# Refining an antibody Fv against a Bacteroidales thioredoxin family protein

The starting design is an antibody Fv modelled against a thioredoxin family protein from a Bacteroidales bacterium. All structures and binding effects here are predictions, and none is an experimental measurement.

Target: MKRIIFIFVHLLFFTSLLSGQDFNQTTIDSKKQDTILIGYCTRTAFSSQPYSDWFLPEYKSYLPNSEVMSELKDAVSEELHIVVVFGSWCSDSKEQLPRFFTIIDKLSLYDDMIDIIAVDRKKQASDVDMTPYSIEKVPTFIFYKNGKEVGRIIETPHTTLENDMQLILKK

Starting design: VH: QVQLQESGPGLVAPSQSLSITCTVSGFPLEYYKINWVRQPPGKGLEWLGMIRQSGRTFYNSALKSRLSISKDNSKSQVFLKMNSLHTDDTARYYCARQRIFAMEYWGQGTTLTVSS VL: DIVLTQSPASLSASVGETVTITCRASGNIDNALAWYQQKQGKSPQLLVYYAKYLADGVPSRFSGSGSGTQYSLKINSLQPEDFGSYYCQHYGSIPTTFGGGTKLEIK

Backbone model:
């Protein structure tokens, strides 16, 4: 009796904690019928297959311009919030997303400054209202200061990611 | 299910200090900002301050000298402290969750009465 | 600090009417504006964020509009459950502030 109650209470407690997290969900890609990410993601999604296969090599090999990184480091502030919208099915996302995180990791930003949202080919994510982001192409990197959008990078940068970012944040 | 619930002392004498706890559930506290807002009886809403995900705090400039916000992510709790209370601090006190935009989820609030 | 001036302070209207509440900011807030509904004895509930987007579950008879320093909340075809107080709030700078509120009473 006591052992059953104890186990039941512990199971309910752990289940309640897990039910408060809806990260790294998956669905089936409508075109290729393989598994893709959908909705909010954490960085841990990119440490495991199949996503690590494209994420880790690009992340490790990208070398941001050090002069630009110094300018960018001076331009970041606690008001900054970045929304990253990508498709795990999208070749441009597979190229740019790891490069973006190489840059971010050199900036010492807090993880809570960045939302990562995976979308399907219709640019939708279940359980996430995509309307305020107005996404037409992926990847899209949206930069906010105090909830005000100050710029975005759509699909590929005009120059480099780090240079486009510092130009957006210096405004 | 996202929930925020405030708890506090209810009644406090003038010149004393207030401590109110916001207990959250259904989300990991470390991923969101928590705002504190008060509403005196029959009056409008007044922002008191906010604690960011990182733990950095910001305050209403008129009240900053009397306010302190802190949190404990492991307990899913946010704390509001206010010193040197006076009767004008009588209000309902709310905590509210924010990510990028507005305060999307609010607690039920707890009433503080400051009376001599 | 940005001051939000909300008008009218109170409003009476009949079911089925269309009402508009305005919110004027003392400086440009670039659509970083929200609207809340507060029914008597209840907590505020988010209606509109970023000036024009409806929060989840909010009926389409509500709409937000405006830019710069001038913003509005419109309620089409007023329903009995719409009575209560309405507040605008900006979050475009710190400190964030609220408007003075509008009490909507249904005739």
């Amino acid at each position: 009796m006591k052992r059953i109650i104890f186990i039941f209470v512990h199971l309910l407690f752990f289940t309640s904690l897990l039910s408060g997290q809806d990260f790294n969900q998956t669905t089936i890609d409508s075109k290729k019928q393989d598994t893709i990410l959908i909705g909010y993601c954490t960085r841990t999604a990119f440490s495991s297959q199949p996503y690590s296969d494209w994420f880790l090599p690009e992340y490790k090999s990208y070398l941001p311009n050090s002069e630009v990184m110094s300018e960018l480091k001076d331009a970041v502030s606690e008001e900054l919030h970045i929304v990253v919208v990508f498709g795990s099915w999208c070749s441009d996302s597979k190229e740019q997303l790891p490069r973006f995180f190489t840059i971010i990791d050199k900036l010492s930003l807090y993880d809570d400054m960045i939302d990562i949202i995976a979308v399907d080919r219709k640019k939708q994510a279940s359980d996430v209202d995509m309307t305020p982001y107005s996404i037409e192409k992926v990847p899209t990197f949206i930069f906010y200061k105090n909830g005000k959008e100050v710029g975005r990078i759509i699909e590929t940068p005009h120059t480099t990611l780090e240079n486009d970012m510092q130009l957006i944040l210096k405004k | 299910q996202v929930q925020l619930q405030e708890s506090g002392p209810g009644l406090v004498a003038p010149s004393q200090s207030l401590s109110i706890t916001c207990t959250v559930s259904g989300f990991p506290l470390e991923y969101y900002k928590i705002n504190w807002v008060r509403q005196p009886p029959g009056k409008g809403l007044e922002w008191l301050g906010m604690i960011r995900q990182s733990g950095r705090t910001f305050y209403n400039s008129a009240l900053k000298s009397r306010l302190s916000i802190s949190k404990d992510n492991s307990k899913s709790q946010v704390f509001l402290k206010m010193n040197s209370l006076h009767t004008d601090d009588t209000a309902r006190y709310y905590c509210a969750r924010q990510r990028i935009f507005a305060m999307e989820y609010w607690g039920q609030g707890t009433t503080l009465t400051v009376s001599s | 600090d940005i001051v939000l001036t909300q008008s009218p302070a109170s409003l009476s209207a009949s079911v089925g009417e269309t009402v508009t509440i305005t919110c004027r900011a003392s400086g440009n807030i670039d659509n970083a504006l929200a609207w809340y509904q507060q029914k008597q004895g209840k907590s505020p509930q988010l209606l509109v964020y970023y000036a024009k987007y409806l929060a989840d579950g909010v009926p389409s008879r509500f709409s937000g509009s405006g830019s710069g320093t001038q913003y509005s909340l419109k309620i089409n075809s007023l329903q009995p459950e719409d009575f209560g107080s309405y507040y605008c709030q900006h979050y475009g700078s710190i400190p964030t502030t609220f408007g003075g509120g509008t009490k909507l009473e249904i005739k």

Residues marked HC (heavy chain) or LC (light chain) are the antibody's, numbered sequentially along each chain. All others belong to the target.

CDR-H2 lies against target E78, Y110 and D112. CDR-H3 reaches the strand residues H81, D115 and Y144 and the helical P132 and Y133. The light chain meets D129, T131 and P132, as well as G147 and K148 in a target loop.

## Round 1: HC R99S

HC R99, in CDR-H3, packs against target D115 and forms a salt bridge with it.

With serine here, predicted affinity decreases, and the variant has no reliable pose. Serine probably lacks the reach and charge to replace arginine. The starting design stays.

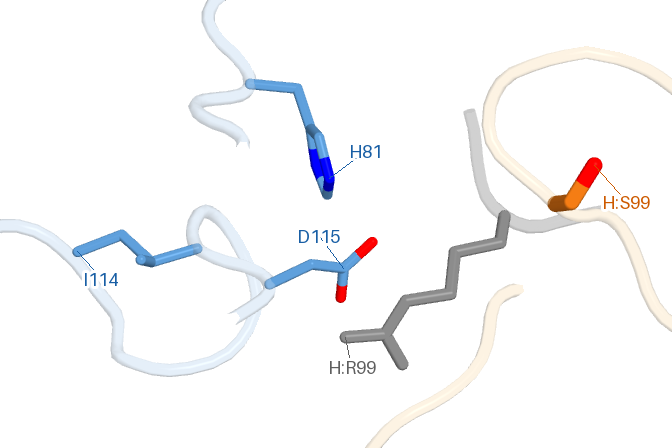
HC R99S near target H81, I114 and D115, with the old side chain gray, the new one orange and target residues blue. These views use one predicted model apiece and draw its polar contacts as dashes; the text counts only contacts that most of the models share.

## Round 2: HC I100L and LC D30G/Y91N/S93D

HC I100 packs against target H81 and Y144. LC D30 forms a salt bridge with K148, LC Y91 rests on G147, and LC S93 grazes N146.

Predicted affinity increases, and all four substitutions carry forward. HC L100 keeps the same partners, while LC G30 gives up the salt bridge. LC N91 makes backbone hydrogen bonds with N146 and G147, and LC D93 makes one with N146, despite sitting near the like-charged E79. Elsewhere, LC N28 gains a hydrogen bond to K148, and HC R56 loses its salt bridge to E78. A closer polar fit to the N146–K148 loop may outweigh the losses, though no substitution is isolated.

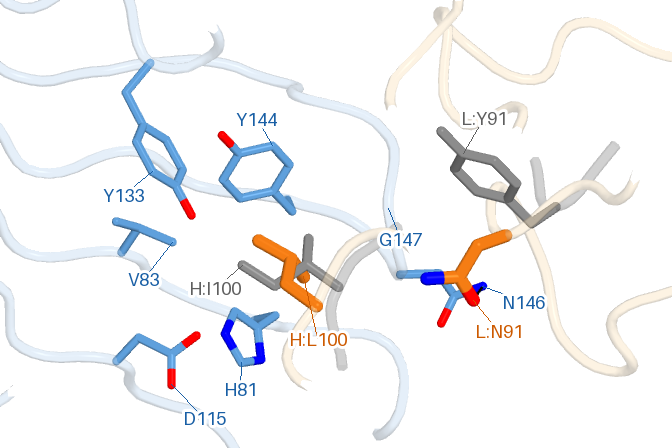
HC I100L and LC Y91N with target H81, Y144, N146 and G147.

## Round 3: HC R56F

In the best design so far, HC R56 of CDR-H2 lies against target Y110 and pairs with D112.

The result is a large decrease in predicted affinity, with no dependable pose. Phenylalanine could plausibly pack on a tyrosine, but it offers no charge to the acidic residues here. Arginine stays.

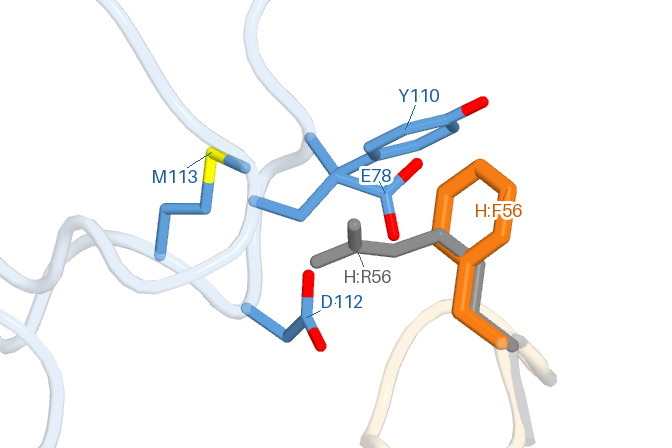
HC R56F, overlaid on the earlier design's pose, near target E78, Y110 and D112.

## Round 4: LC I94T

LC I94, in CDR-L3, packs against target N146.

Predicted affinity increases sharply, and threonine is kept. It only brushes N146, but LC H90 now hydrogen-bonds to that residue's backbone and HC R56 regains its salt bridge with E78. The hydrogen bonds from LC N28 to K148 and LC N91 to N146 disappear, as does HC S54's packing on Y110. A smaller, polar side chain may let the antibody settle better against this polar loop.

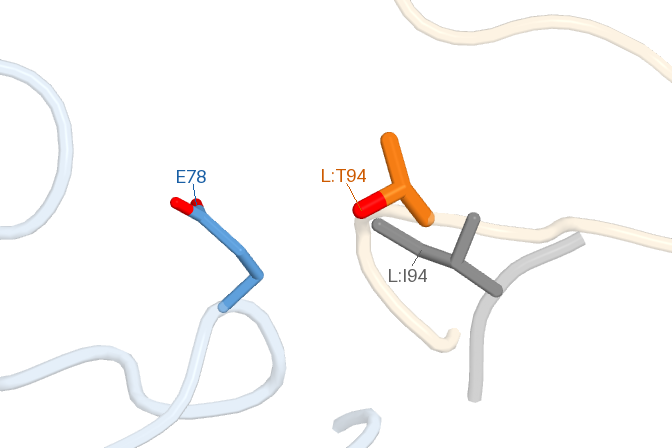
LC I94T, with the old binder overlaid on the new pose and target E78 drawn.

## Round 5: HC L100I/M103F and LC N31E/A32N

HC L100 contacts target H81 and Y144, and LC A32 rests on G147. HC M103 and LC N31 have no lasting target contact.

This set decreases predicted affinity substantially and is dropped. HC I100 shifts to Y133, LC N32 adds a hydrogen bond to the G147 backbone, and the other two remain out of contact. These contacts do not explain the loss, but they show that an added hydrogen bond guarantees nothing.

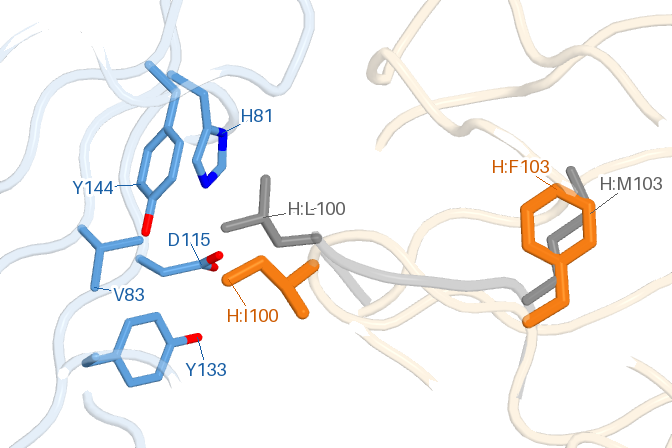
HC L100I/M103F with target H81, Y133 and Y144.

## Round 6: LC G92A

LC G92, in CDR-L3, lightly touches target N146 and G147.

Adding a single methyl group decreases predicted affinity steeply and leaves the pose uncertain. There may be no room for a side chain, or the loop may need a backbone shape that favors glycine. Glycine stays.

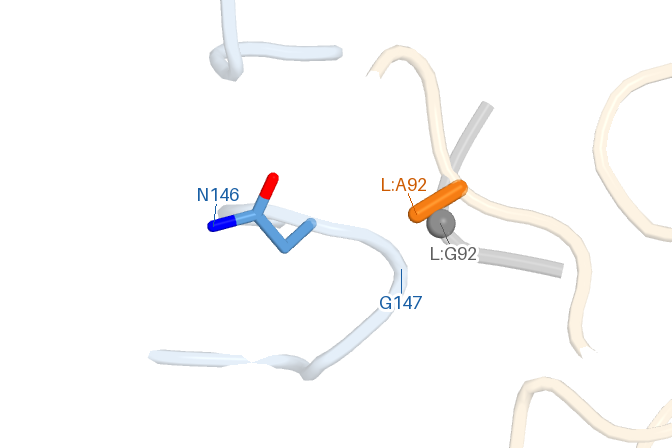
LC G92A beside target N146 and G147.

## Round 7: HC F27Y/R99Y/F101I and LC T94I

HC F27 makes no stable target contact, HC R99 now rests on target Y40, and HC F101 packs among P132, Y133 and Y144. LC T94 skims N146.

A large decrease in predicted affinity follows, without a credible pose, so none is kept. Reversing round 4 and replacing HC R99 are both suspects from earlier rounds. Losing the ring of HC F101 may also matter.

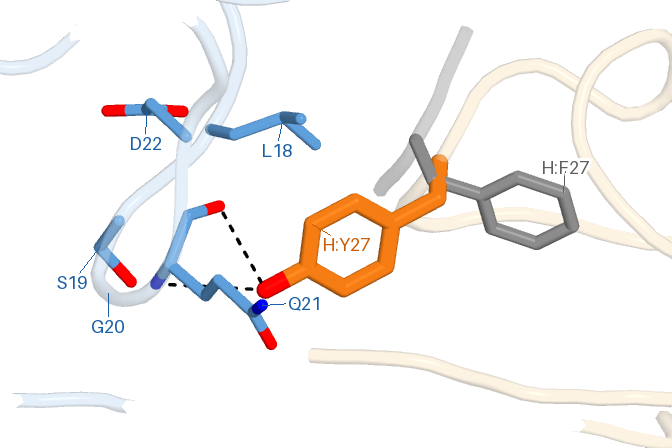
HC F27Y near target residues L18 through D22.

## Round 8: HC F58I

HC F58, in CDR-H2, just reaches target E78.

Predicted affinity decreases, so phenylalanine remains. Isoleucine makes no lasting contact, and HC R52 loses its salt bridge to D112, although HC S54, LC N28 and LC T94 gain contacts. The ring may help position the neighboring arginine.

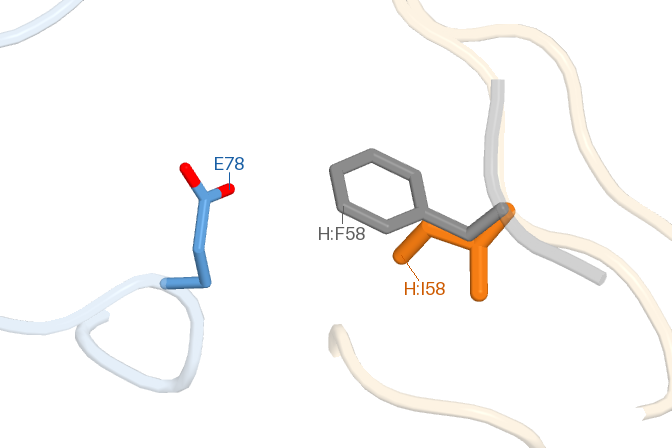
HC F58I beside target E78.

## Round 9: HC E30M/R56F and LC N91S/G92K

HC E30 has no persistent target contact. HC R56 forms salt bridges with target E78 and D112 and packs on Y110, while LC N91 and G92 graze N146 and G147.

Predicted affinity decreases greatly, no trustworthy pose emerges, and the set is discarded. HC R56F and a side chain at LC 92 were each costly alone, so this round says little about the other substitutions.

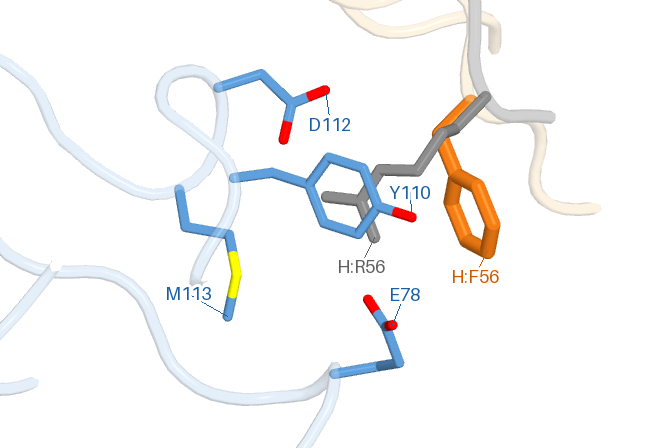
HC R56F on the earlier design's pose, with target E78, Y110 and D112.

## Round 10: HC M103L

HC M103, near the end of CDR-H3, does not steadily touch the target.

Leucine increases predicted affinity and joins the best design so far. It makes no lasting contact either, yet HC K33 now packs on D112, HC S54 gains a backbone hydrogen bond to D112, and LC N28 packs on K148. The effect is probably indirect, through packing within the antibody.

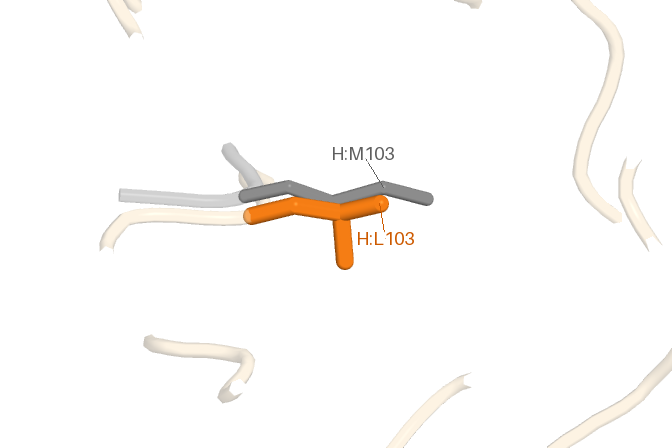
HC M103L, with no target residue close enough to draw.

## Round 11: HC R52S/G55D/L100I and LC T96S

HC R52 forms a salt bridge with target D112, and HC L100 now lies against Y133. HC G55 and LC T96 lack steady contacts.

Here predicted affinity decreases markedly, and the set is rejected. HC S52 hydrogen-bonds to D112, but the salt bridge goes, along with HC S54's hydrogen bonds there. HC I100 touches its neighbors only lightly, and HC F101 leaves H81. Removing a positive charge and adding a negative one near an acidic patch is a plausible cause.

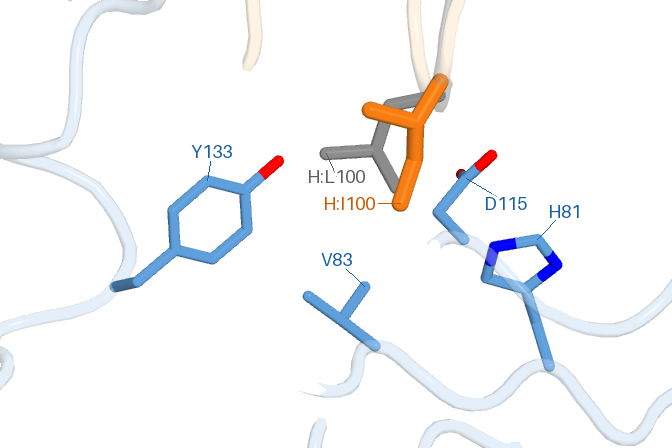
HC L100I with target H81, V83, D115 and Y133.

## Round 12: HC L100I/A102I and LC A32S/T96S

HC L100 packs on target Y133 and LC A32 on G147. Neither HC A102 nor LC T96 holds a target contact.

The combination increases predicted affinity and carries forward. HC I100 now packs on V83 and D115, LC S32 stays on G147, and HC I102 and LC S96 remain out of contact. LC T94 gains E79, while LC Y50 loses a hydrogen bond to G147. CDR-H3 may sit better on the strands, though no substitution can take sole credit. HC L100I and LC T96S also appeared in round 11, which points to the CDR-H2 changes as that round's problem.

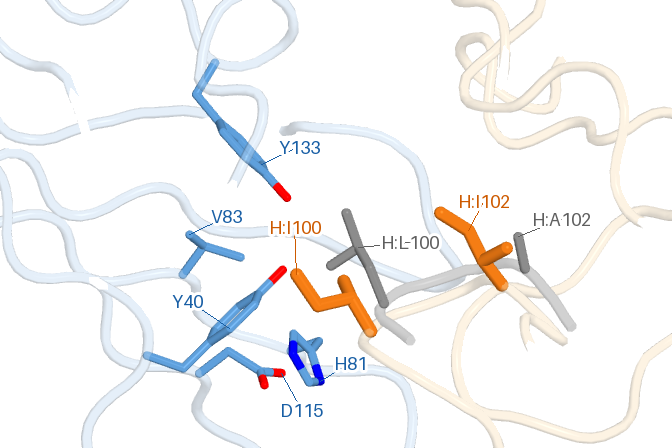
HC L100I/A102I with target V83, D115 and Y133.

## Round 13: HC Y31M/R56M/I100Y and LC G92H

HC Y31 packs against target F23 and T42, HC R56 pairs with E78 and D112, and HC I100 rests on V83 and D115. LC G92 brushes E79, N146 and G147.

The variant shows a large decrease in predicted affinity, has no reliable pose, and is set aside. Losing the charge at HC 56 or the glycine at LC 92 could each account for this.

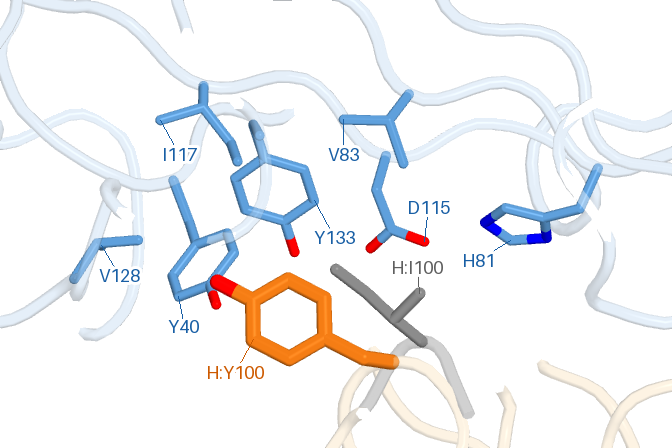
HC I100Y, overlaid on the earlier design's pose, near target H81, V83, D115 and Y133.

## Round 14: HC R52K/R56K/R97K and LC S32N

HC R52 and R56 both form salt bridges with target D112, and HC R56 also meets E78 and Y110. HC R97 grazes D22, and LC S32 rests on G147.

Although the charges are conserved, predicted affinity decreases sharply, and the set is dropped. Neither lysine in CDR-H2 keeps the salt bridge to D112, though HC K56 still pairs with E78. HC K97 gains one with D22, and LC N32 hydrogen-bonds to G147. Arginine's broad guanidinium group may span the acidic patch better, but LC N32, also present in round 5, could share the blame.

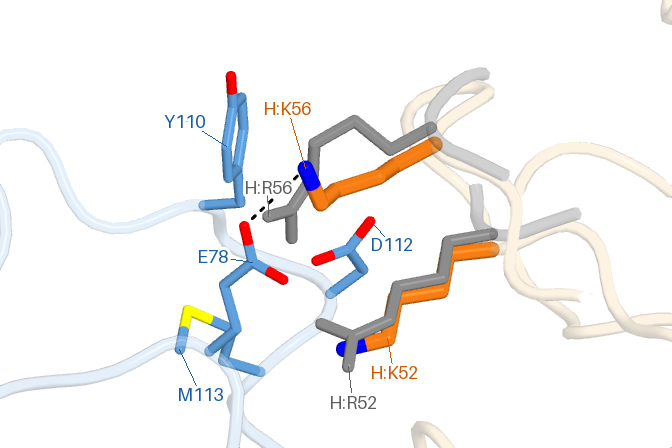
HC R52K/R56K with target E78, Y110 and D112.

## Round 15: HC S54H/F101W and LC G30E/G92H

HC S54 hydrogen-bonds to target D112 and packs on Y110. HC F101 contacts H81, Y144 and G147, while LC G30 and G92 lightly touch the loop around G147.

Predicted affinity decreases heavily and the pose is uncertain, so none is retained. Every substitution adds bulk, making crowding a likely cause, and replacing LC G92 may be enough alone.

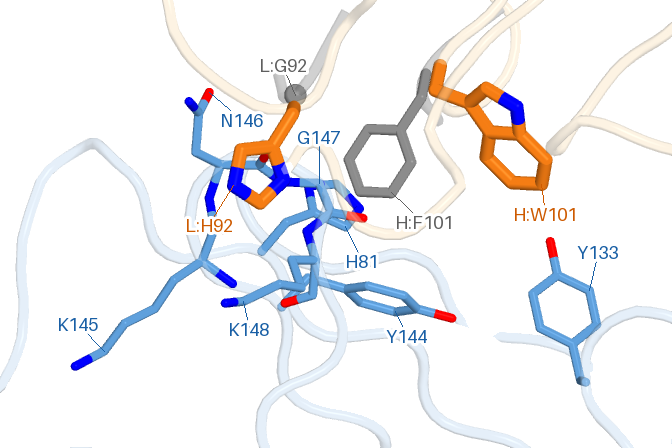
HC F101W and LC G92H, overlaid on the earlier design's pose, near target H81, Y144, N146 and G147.

## The final design

The round 12 design is the best overall, with a confidently modelled interface and a large increase in predicted affinity over the start. It carries HC A102I/M103L and LC D30G/A32S/Y91N/S93D/I94T/T96S, with HC 100 back at isoleucine.

Final design: VH: QVQLQESGPGLVAPSQSLSITCTVSGFPLEYYKINWVRQPPGKGLEWLGMIRQSGRTFYNSALKSRLSISKDNSKSQVFLKMNSLHTDDTARYYCARQRIFILEYWGQGTTLTVSS VL: DIVLTQSPASLSASVGETVTITCRASGNIGNSLAWYQQKQGKSPQLLVYYAKYLADGVPSRFSGSGSGTQYSLKINSLQPEDFGSYYCQHNGDTPSTFGGGTKLEIK

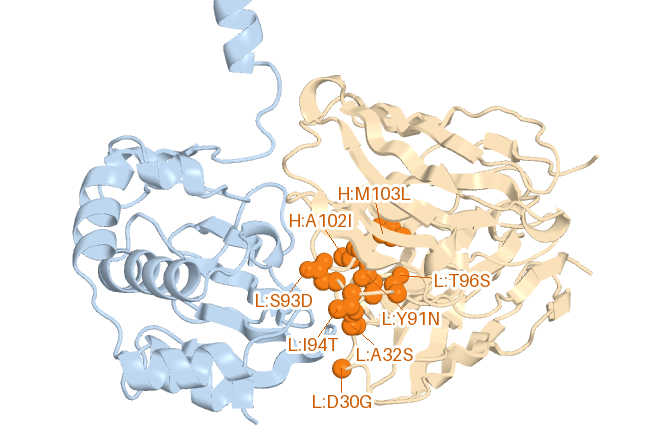
The final complex, with the target pale blue, the antibody pale orange and side chains that differ from the start as orange spheres.

## What this target wants

At the acidic patch of target E78 and D112, the predictions favor arginines at HC 52 and 56, supported by HC K33, S54 and F58. The evidence is most direct for HC R56 and F58.

On the strands, the favored design uses aliphatic HC I100 against V83 and D115 and aromatic HC F101 against H81 and Y144. HC R99 reaches Y40, and leucine at HC 103 helps without direct contact. Tyrosines flank this core, with HC Y31 and Y32 on F23 and LC Y49, Y50 and Y53 along T131–Y133.

Near the N146–K148 loop, the predictions favor small residues, above all glycine at LC 92 and threonine at LC 94. They argue against a side chain at LC 92, isoleucine at LC 94, serine at HC 99 and loss of positive charge in CDR-H2. Lysine replacements there and asparagine at LC 32 also warrant caution, though they were tried only in combinations.